Q: The target is the bleomycin resistance protein from Pseudomonadota.

Target sequence: MRSNSVFKCVSGITKEFILNQTVIPQLRIISATVSLPFYVEGLGFSVDWKHQFEPSFPLFIQLTRKDQVIFLTEHTGDCQVGGAVYFIVPDVDNCYSEFTNRGITTIEAPQDTPWGTREMVVTDPDGNRLRFATH

Starting minibinder sequence: QSRFERTLGELSRFLIRQNPGGTELSEDEVEAIMAEHFRQRGESFDTSRRRDRMLFDQFFHLHQLAYDERNQ

The two are predicted to dock like this:
Amino acid sequence: MRSNSVFKCVSGITKEFILNQTVIPQLRIISATVSLPFYVEGLGFSVDWKHQFEPSFPLFIQLTRKDQVIFLTEHTGDCQVGGAVYFIVPDVDNCYSEFTNRGITTIEAPQDTPWGTREMVVTDPDGNRLRFATH
Amino acid sequence: QSRFERTLGELSRFLIRQNPGGTELSEDEVEAIMAEHFRQRGESFDTSRRRDRMLFDQFFHLHQLAYDERNQ
Repeated sequence: MRSNSVFKCVSGITKEFILNQTVIPQLRIISATVSLPFYVEGLGFSVDWKHQFEPSFPLFIQLTRKDQVIFLTEHTGDCQVGGAVYFIVPDVDNCYSEFTNRGITTIEAPQDTPWGTREMVVTDPDGNRLRFATH
Repeated sequence: QSRFERTLGELSRFLIRQNPGGTELSEDEVEAIMAEHFRQRGESFDTSRRRDRMLFDQFFHLHQLAYDERNQ
């Protein structure tokens, strides 16, 4: 079967296959039971798919928000907690309002930087730092 | 449940049956297991196609994560 000949943002086309993002950040989480509500209900990510070989095995999860994709992994040897991802977004103040309205409290509110961006930092339950920036 | 998620689940169950020792398999062994799975279902699988290559790369990575002792 041929891929769609138009390779644009994967929004609404084929989220399972990341056609337009050639580098996918990966963050270590301890437990998806804790992390998925934070990312899905709190930050507005969608779960594209999740995988474990058997019910007791660690989960590996693909998430998307506004056409930006990340992986979350429970696998201990895959990566370590306390990672970081930098998301470029059109309006970080809107993100701040959305996340706080959804109940997120681990946010350092948006601030102007000396280099001409406006940025905020969200800290997830495992200490991963999600920076959101408007350029 | 997405089609991709279902496919990964089916491949995982098939690999488990083909690997009763539960050991880390080589790239070629995982590829052969995937090819046999799709052959038994009458479906094409051809890693020269981008979609099948991406599926293989993702599934092999998931296998490594689950079975490589260095990752445990």

A: All structures and binding outcomes here are computed predictions, not measurements.

Q: In L65Q, the binder gives up a leucine that rests against target Phe60, His75 and Asp78. Is predicted binding up, down or flat?

A: Far down. No reliable binding arrangement emerges, so the starting design remains the baseline. Glutamine is probably too polar to replace leucine against those target rings.

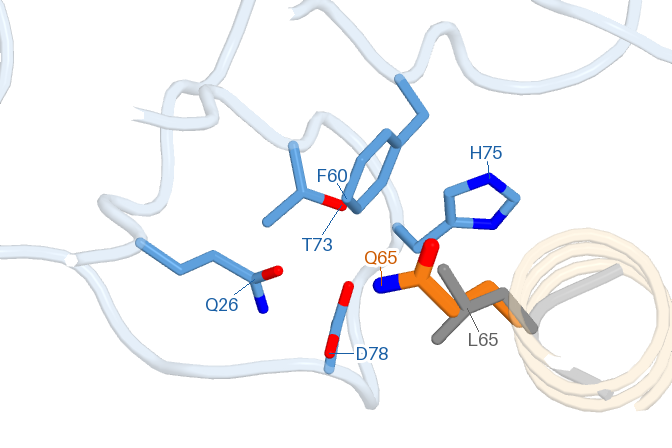
L65Q is overlaid on the baseline's pose near target Phe60, His75 and Asp78, with the old side chain gray, the new one orange and target residues blue. Here and below, any dashes link polar atoms that lie close in one sampled model; only those that persist from model to model count as bonds in the text.

Q: Binder Glu69 has no consistent contact with the target. Does E69Y make this a better binder?

A: Yes, a far better one by prediction, and it becomes the baseline. Tyr69 lies against target Phe57 and Pro58, plausibly extending the nonpolar interface with its ring. Binder Glu5 also gains a hydrogen bond to the backbone of target Lys50.

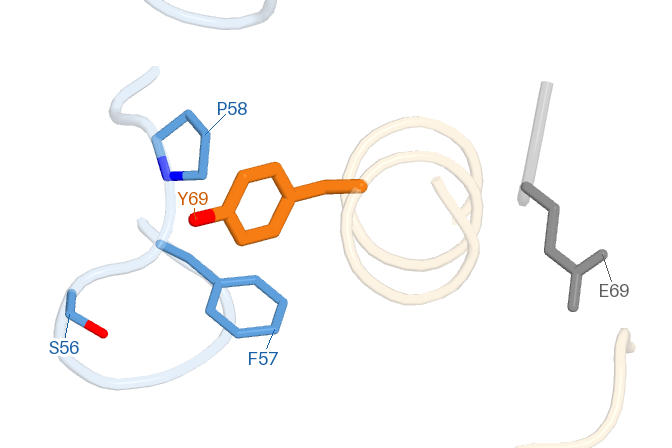
E69Y is shown near target Phe57 and Pro58, with the earlier binder overlaid on the mutant's pose.

Q: Binder Phe4, in helix 1, touches target Trp49. What is your verdict on F4M: a help, a hindrance or neither?

A: A predicted help, so it joins E69Y in the baseline. Met4 keeps target Trp49, reaches Ile13, Glu16 and Phe17, and forms a backbone hydrogen bond with Glu16. A flexible side chain may fit this patch better than a rigid ring.

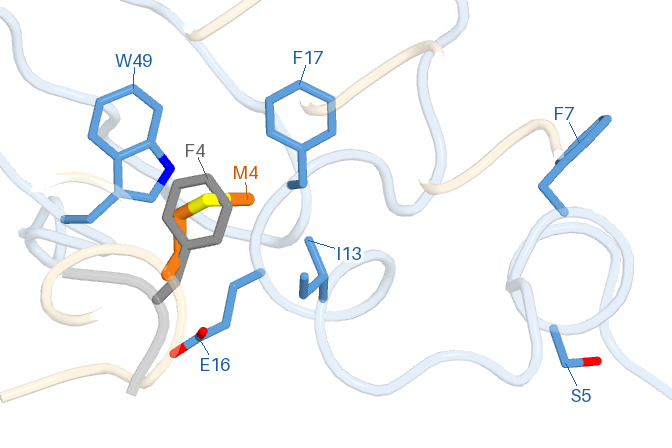
F4M is shown among target Ile13, Glu16, Phe17 and Trp49.

Q: Suppose someone swaps in L62N, replacing the helix 3 leucine that nestles against target His51, Phe53 and Phe60. Is that an upgrade?

A: No, a large predicted downgrade, and the baseline stands. The binder's placement becomes uncertain. Small, polar asparagine is probably a poor partner for this aromatic cluster.

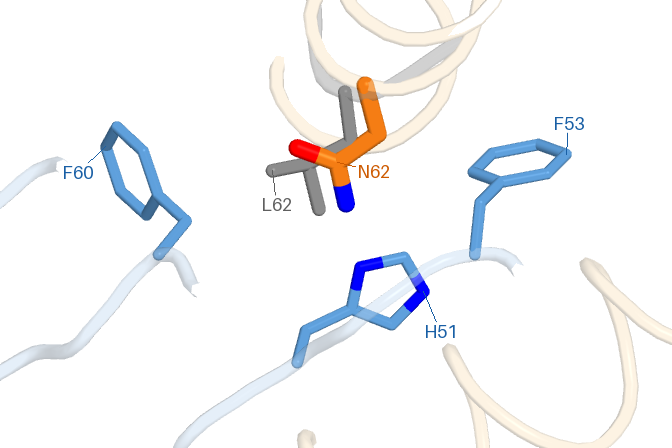
L62N is overlaid on the baseline's pose beside target His51, Phe53 and Phe60.

Q: Binder Met54 leans on target Phe17. What happens to binding in the M54L mutant?

A: It is expected to stay about level, so the baseline keeps methionine. Leu54 also meets target Phe17, suggesting that either nonpolar side chain can supply this contact.

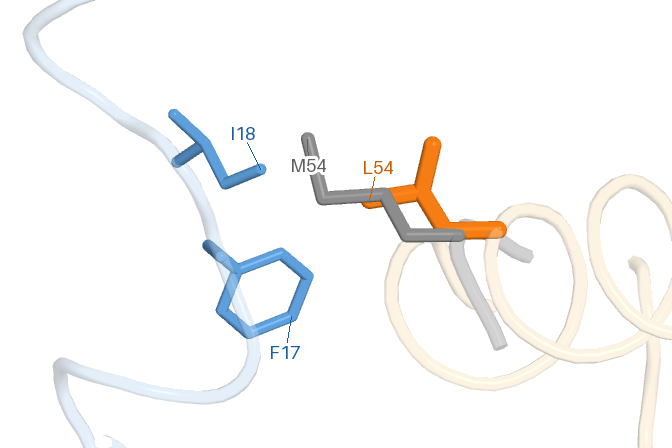
M54L is shown beside target Phe17 and Ile18.

Q: Binder Leu55 grazes target Phe17, while binder Phe59 sits against target Phe53. After L55V/F59I, does the binder bind more or less avidly?

A: Less avidly, the prediction suggests, and neither mutation is kept. Val55 and binder Arg3 both settle against target Phe17, but Ile59 leaves target Phe53 and only brushes His51. Losing the contact between rings may be the cost, though the mutations' effects cannot be separated.

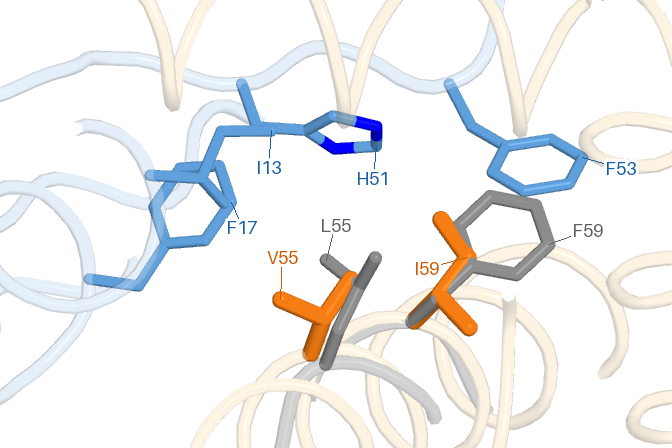
L55V/F59I is shown with target Phe17, His51 and Phe53.

Q: Binder Ser12 hydrogen-bonds to target His51 and touches Phe53. Up, down or flat: how does S12L affect binding?

A: Sharply down in the prediction, with no dependable bound structure, so serine stays. Leucine may be too bulky for this spot beside the target's rings.

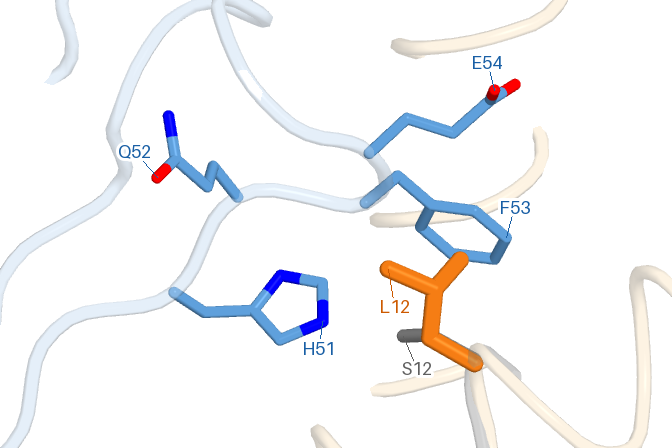
S12L is overlaid on the baseline's pose near target His51 and Phe53.

Q: Binder Leu62 contacts target His51, Phe53 and Phe60, and binder Leu65 contacts target His75 and Asp78. Does L62Q/L65N make a better binder?

A: No, it is predicted to be a far worse one and is dropped. The complex cannot be modelled with confidence. As with the single polar replacements at these positions, lost hydrophobic packing is the likely cause.

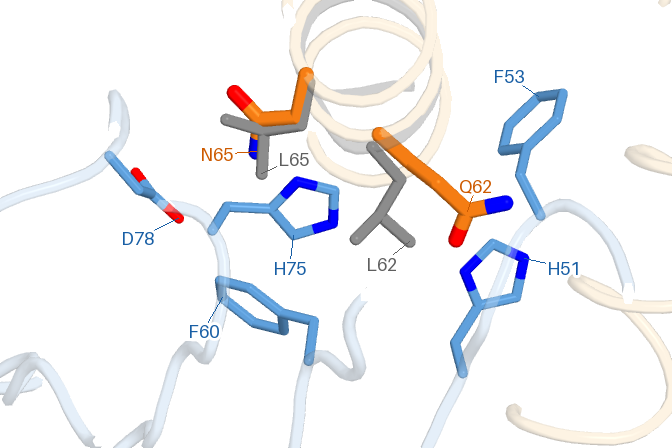
L62Q/L65N is overlaid on the baseline's pose near target His51, Phe53, Phe60, His75 and Asp78.

Q: Binder His63 and Ala66 both touch target Phe53, and the alanine also meets target Phe57. Is H63I/A66Y a help, a hindrance or neither?

A: A major predicted hindrance, leaving the baseline unchanged. Both positions keep their partners, and Tyr66 adds a hydrogen bond to target Glu54. However, binder Arg70 loses its salt bridge to that glutamate, and binder Leu15 loses target Phe53. The bulky tyrosine may disturb its neighbours, but either mutation could be responsible.

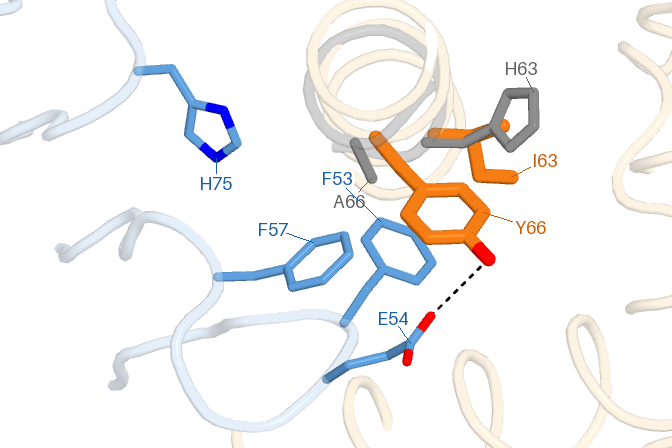
H63I/A66Y is shown with target Phe53, Glu54 and Phe57.

Q: Binder Arg51 only skims target Thr14. Would swapping in R51N be an upgrade?

A: No, more of a wash as modelled, and it is not carried forward. Asn51 rests against target Thr14 and Ile18, but these contacts bring no evident benefit.

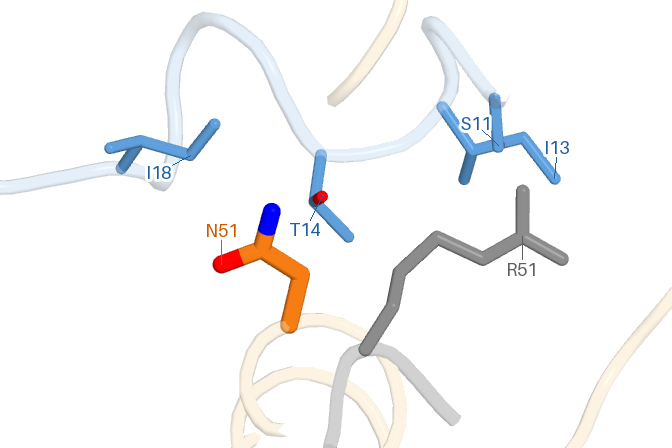
R51N is shown near target Thr14 and Ile18.

Q: Binder Met54 touches target Phe17, and binder Gln58 touches target Phe17 and Trp49. What happens to binding with M54Q/Q58I?

A: It is predicted to go up, and both mutations enter the baseline. Gln54 contacts target Phe17 and Ile18 and hydrogen-bonds to the Ile18 backbone, while Ile58 lies against target Trp49. Binder Arg50 now meets target Leu19 and bonds to its backbone, although binder Ser12 loses its hydrogen bond to target His51. The gain may come from securing the target loop, giving the tryptophan a nonpolar neighbour, or both.

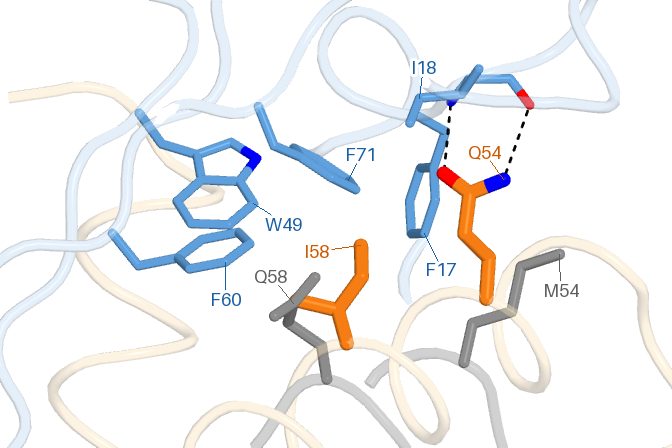
M54Q/Q58I is shown with target Phe17, Ile18 and Trp49.

Q: Binder Glu5 lies along target Trp49 and Lys50, bonding to the lysine's backbone, while binder Gly42 sits in a loop with no lasting target contact. After E5Y/G42D, is binding more or less avid?

A: Much less avid, by prediction, so the baseline holds. Tyr5 keeps both neighbours but lacks the hydrogen bond, and Asp42 finds no stable partner. Binder Met4 loses target Glu16, binder Arg51 loses target Phe17, and binder Leu8 loses its backbone bond to target His51, though binder Ser12 regains its own bond there. Tyrosine may shift helix 1, or losing glycine may strain the loop.

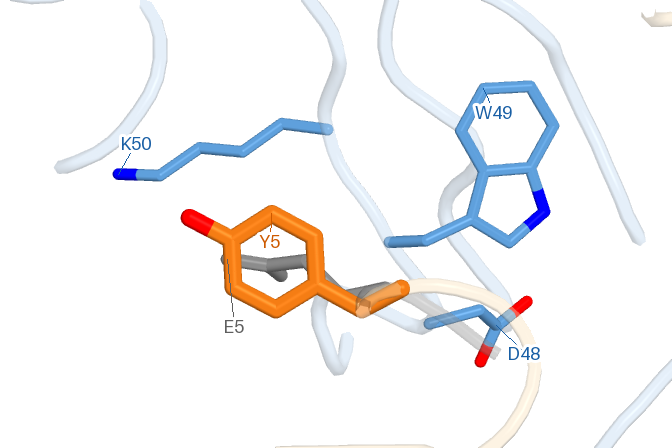
E5Y is shown beside target Asp48, Trp49 and Lys50.

Q: Binder Phe59 meets target Phe53, and binder Leu62 now meets target Trp49, His51, Phe53 and Phe60. Is binding up, down or flat with F59Y/L62I?

A: Down, as computed, and the pair is set aside. Tyr59 only grazes target His51 and Phe53, while Ile62 keeps every partner except Phe53. Binder Ile58 gains target Phe71, and binder Ser12 and His61 gain hydrogen bonds to target His51 and Gln26, respectively. Poorer coverage of target Phe53 may outweigh these additions.

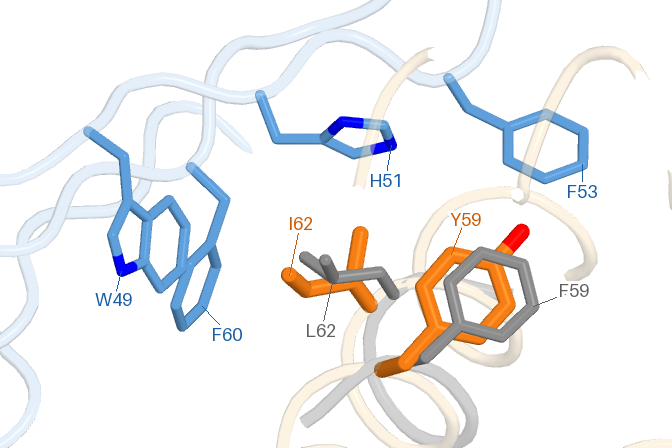
F59Y/L62I is shown among target Trp49, His51, Phe53 and Phe60.

Q: In this baseline, binder Leu65 contacts target Phe60, His75 and Asp78. Does L65Q make a better binder here?

A: No, a worse one is predicted, so leucine stays. This time Gln65 remains against target His75 and Asp78 but misses Phe60, which again suggests a need for nonpolar packing. Binder His61 gains a hydrogen bond to target Gln26, while binder Arg50 stops packing against target Leu19.

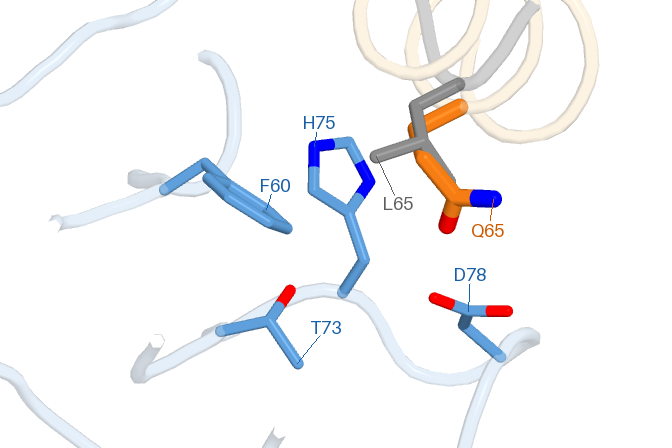
L65Q is shown with target Phe60, His75 and Asp78.

Q: Binder Arg51 now rests on target Thr14 and Phe17. Is R51V a help, a hindrance or neither?

A: Neither, really, in the prediction, and the baseline stands. Val51 keeps only target Phe17, and binder Ser12 recovers its hydrogen bond to target His51. The threonine contact appears dispensable.

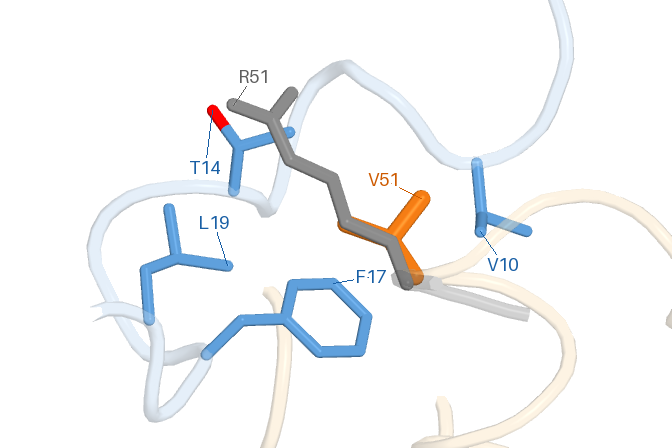
R51V is shown near target Thr14, Phe17 and Leu19.

Q: Suppose R51K replaces that same arginine beside target Thr14 and Phe17. Would that be an upgrade?

A: No, a predicted wash, so arginine remains. Lys51 touches target Phe17 and Leu19. This position seems tolerant of changes in both length and charge.

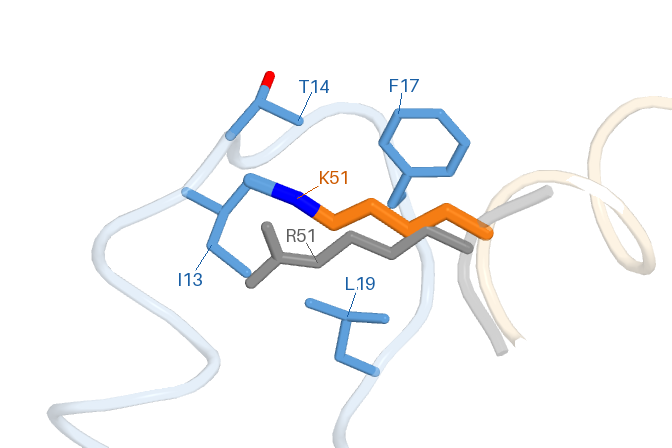
R51K is shown beside target Thr14, Phe17 and Leu19.

Q: Which design comes out best overall?

A: The F4M/M54Q/Q58I/E69Y mutant, which has a confidently modelled interface and is predicted to bind far better than the start.

Its sequence: QSRMERTLGELSRFLIRQNPGGTELSEDEVEAIMAEHFRQRGESFDTSRRRDRQLFDIFFHLHQLAYDYRNQ

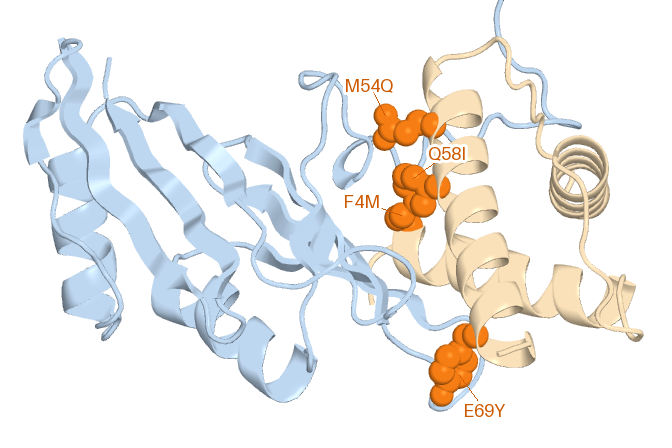
The whole complex shows the target in pale blue and the binder in pale orange, with the F4M/M54Q/Q58I/E69Y side chains as orange spheres.

Q: What does this target want from a binder?

A: The predictions favor nonpolar coverage of its aromatic surface: Trp49, His51, Phe53, Phe57 and Phe60. On binder helix 3, that means leucines at 62 and 65, probably phenylalanine at 59, and tyrosine at 69 reaching target Phe57 and Pro58. Binder Gln54 and Ile58 are favored as a pair, combining a hydrogen bond to the target's backbone with hydrophobic packing. On helix 1, the preferences are flexible Met4, small Ser12 and possibly hydrogen-bonding Glu5. Binder position 51 accepts varied side chains.

The predictions argue against polar residues at binder positions 62 and 65, leucine's bulk at 12, the H63I/A66Y pair, and combinations that loosen the packing around target Phe53.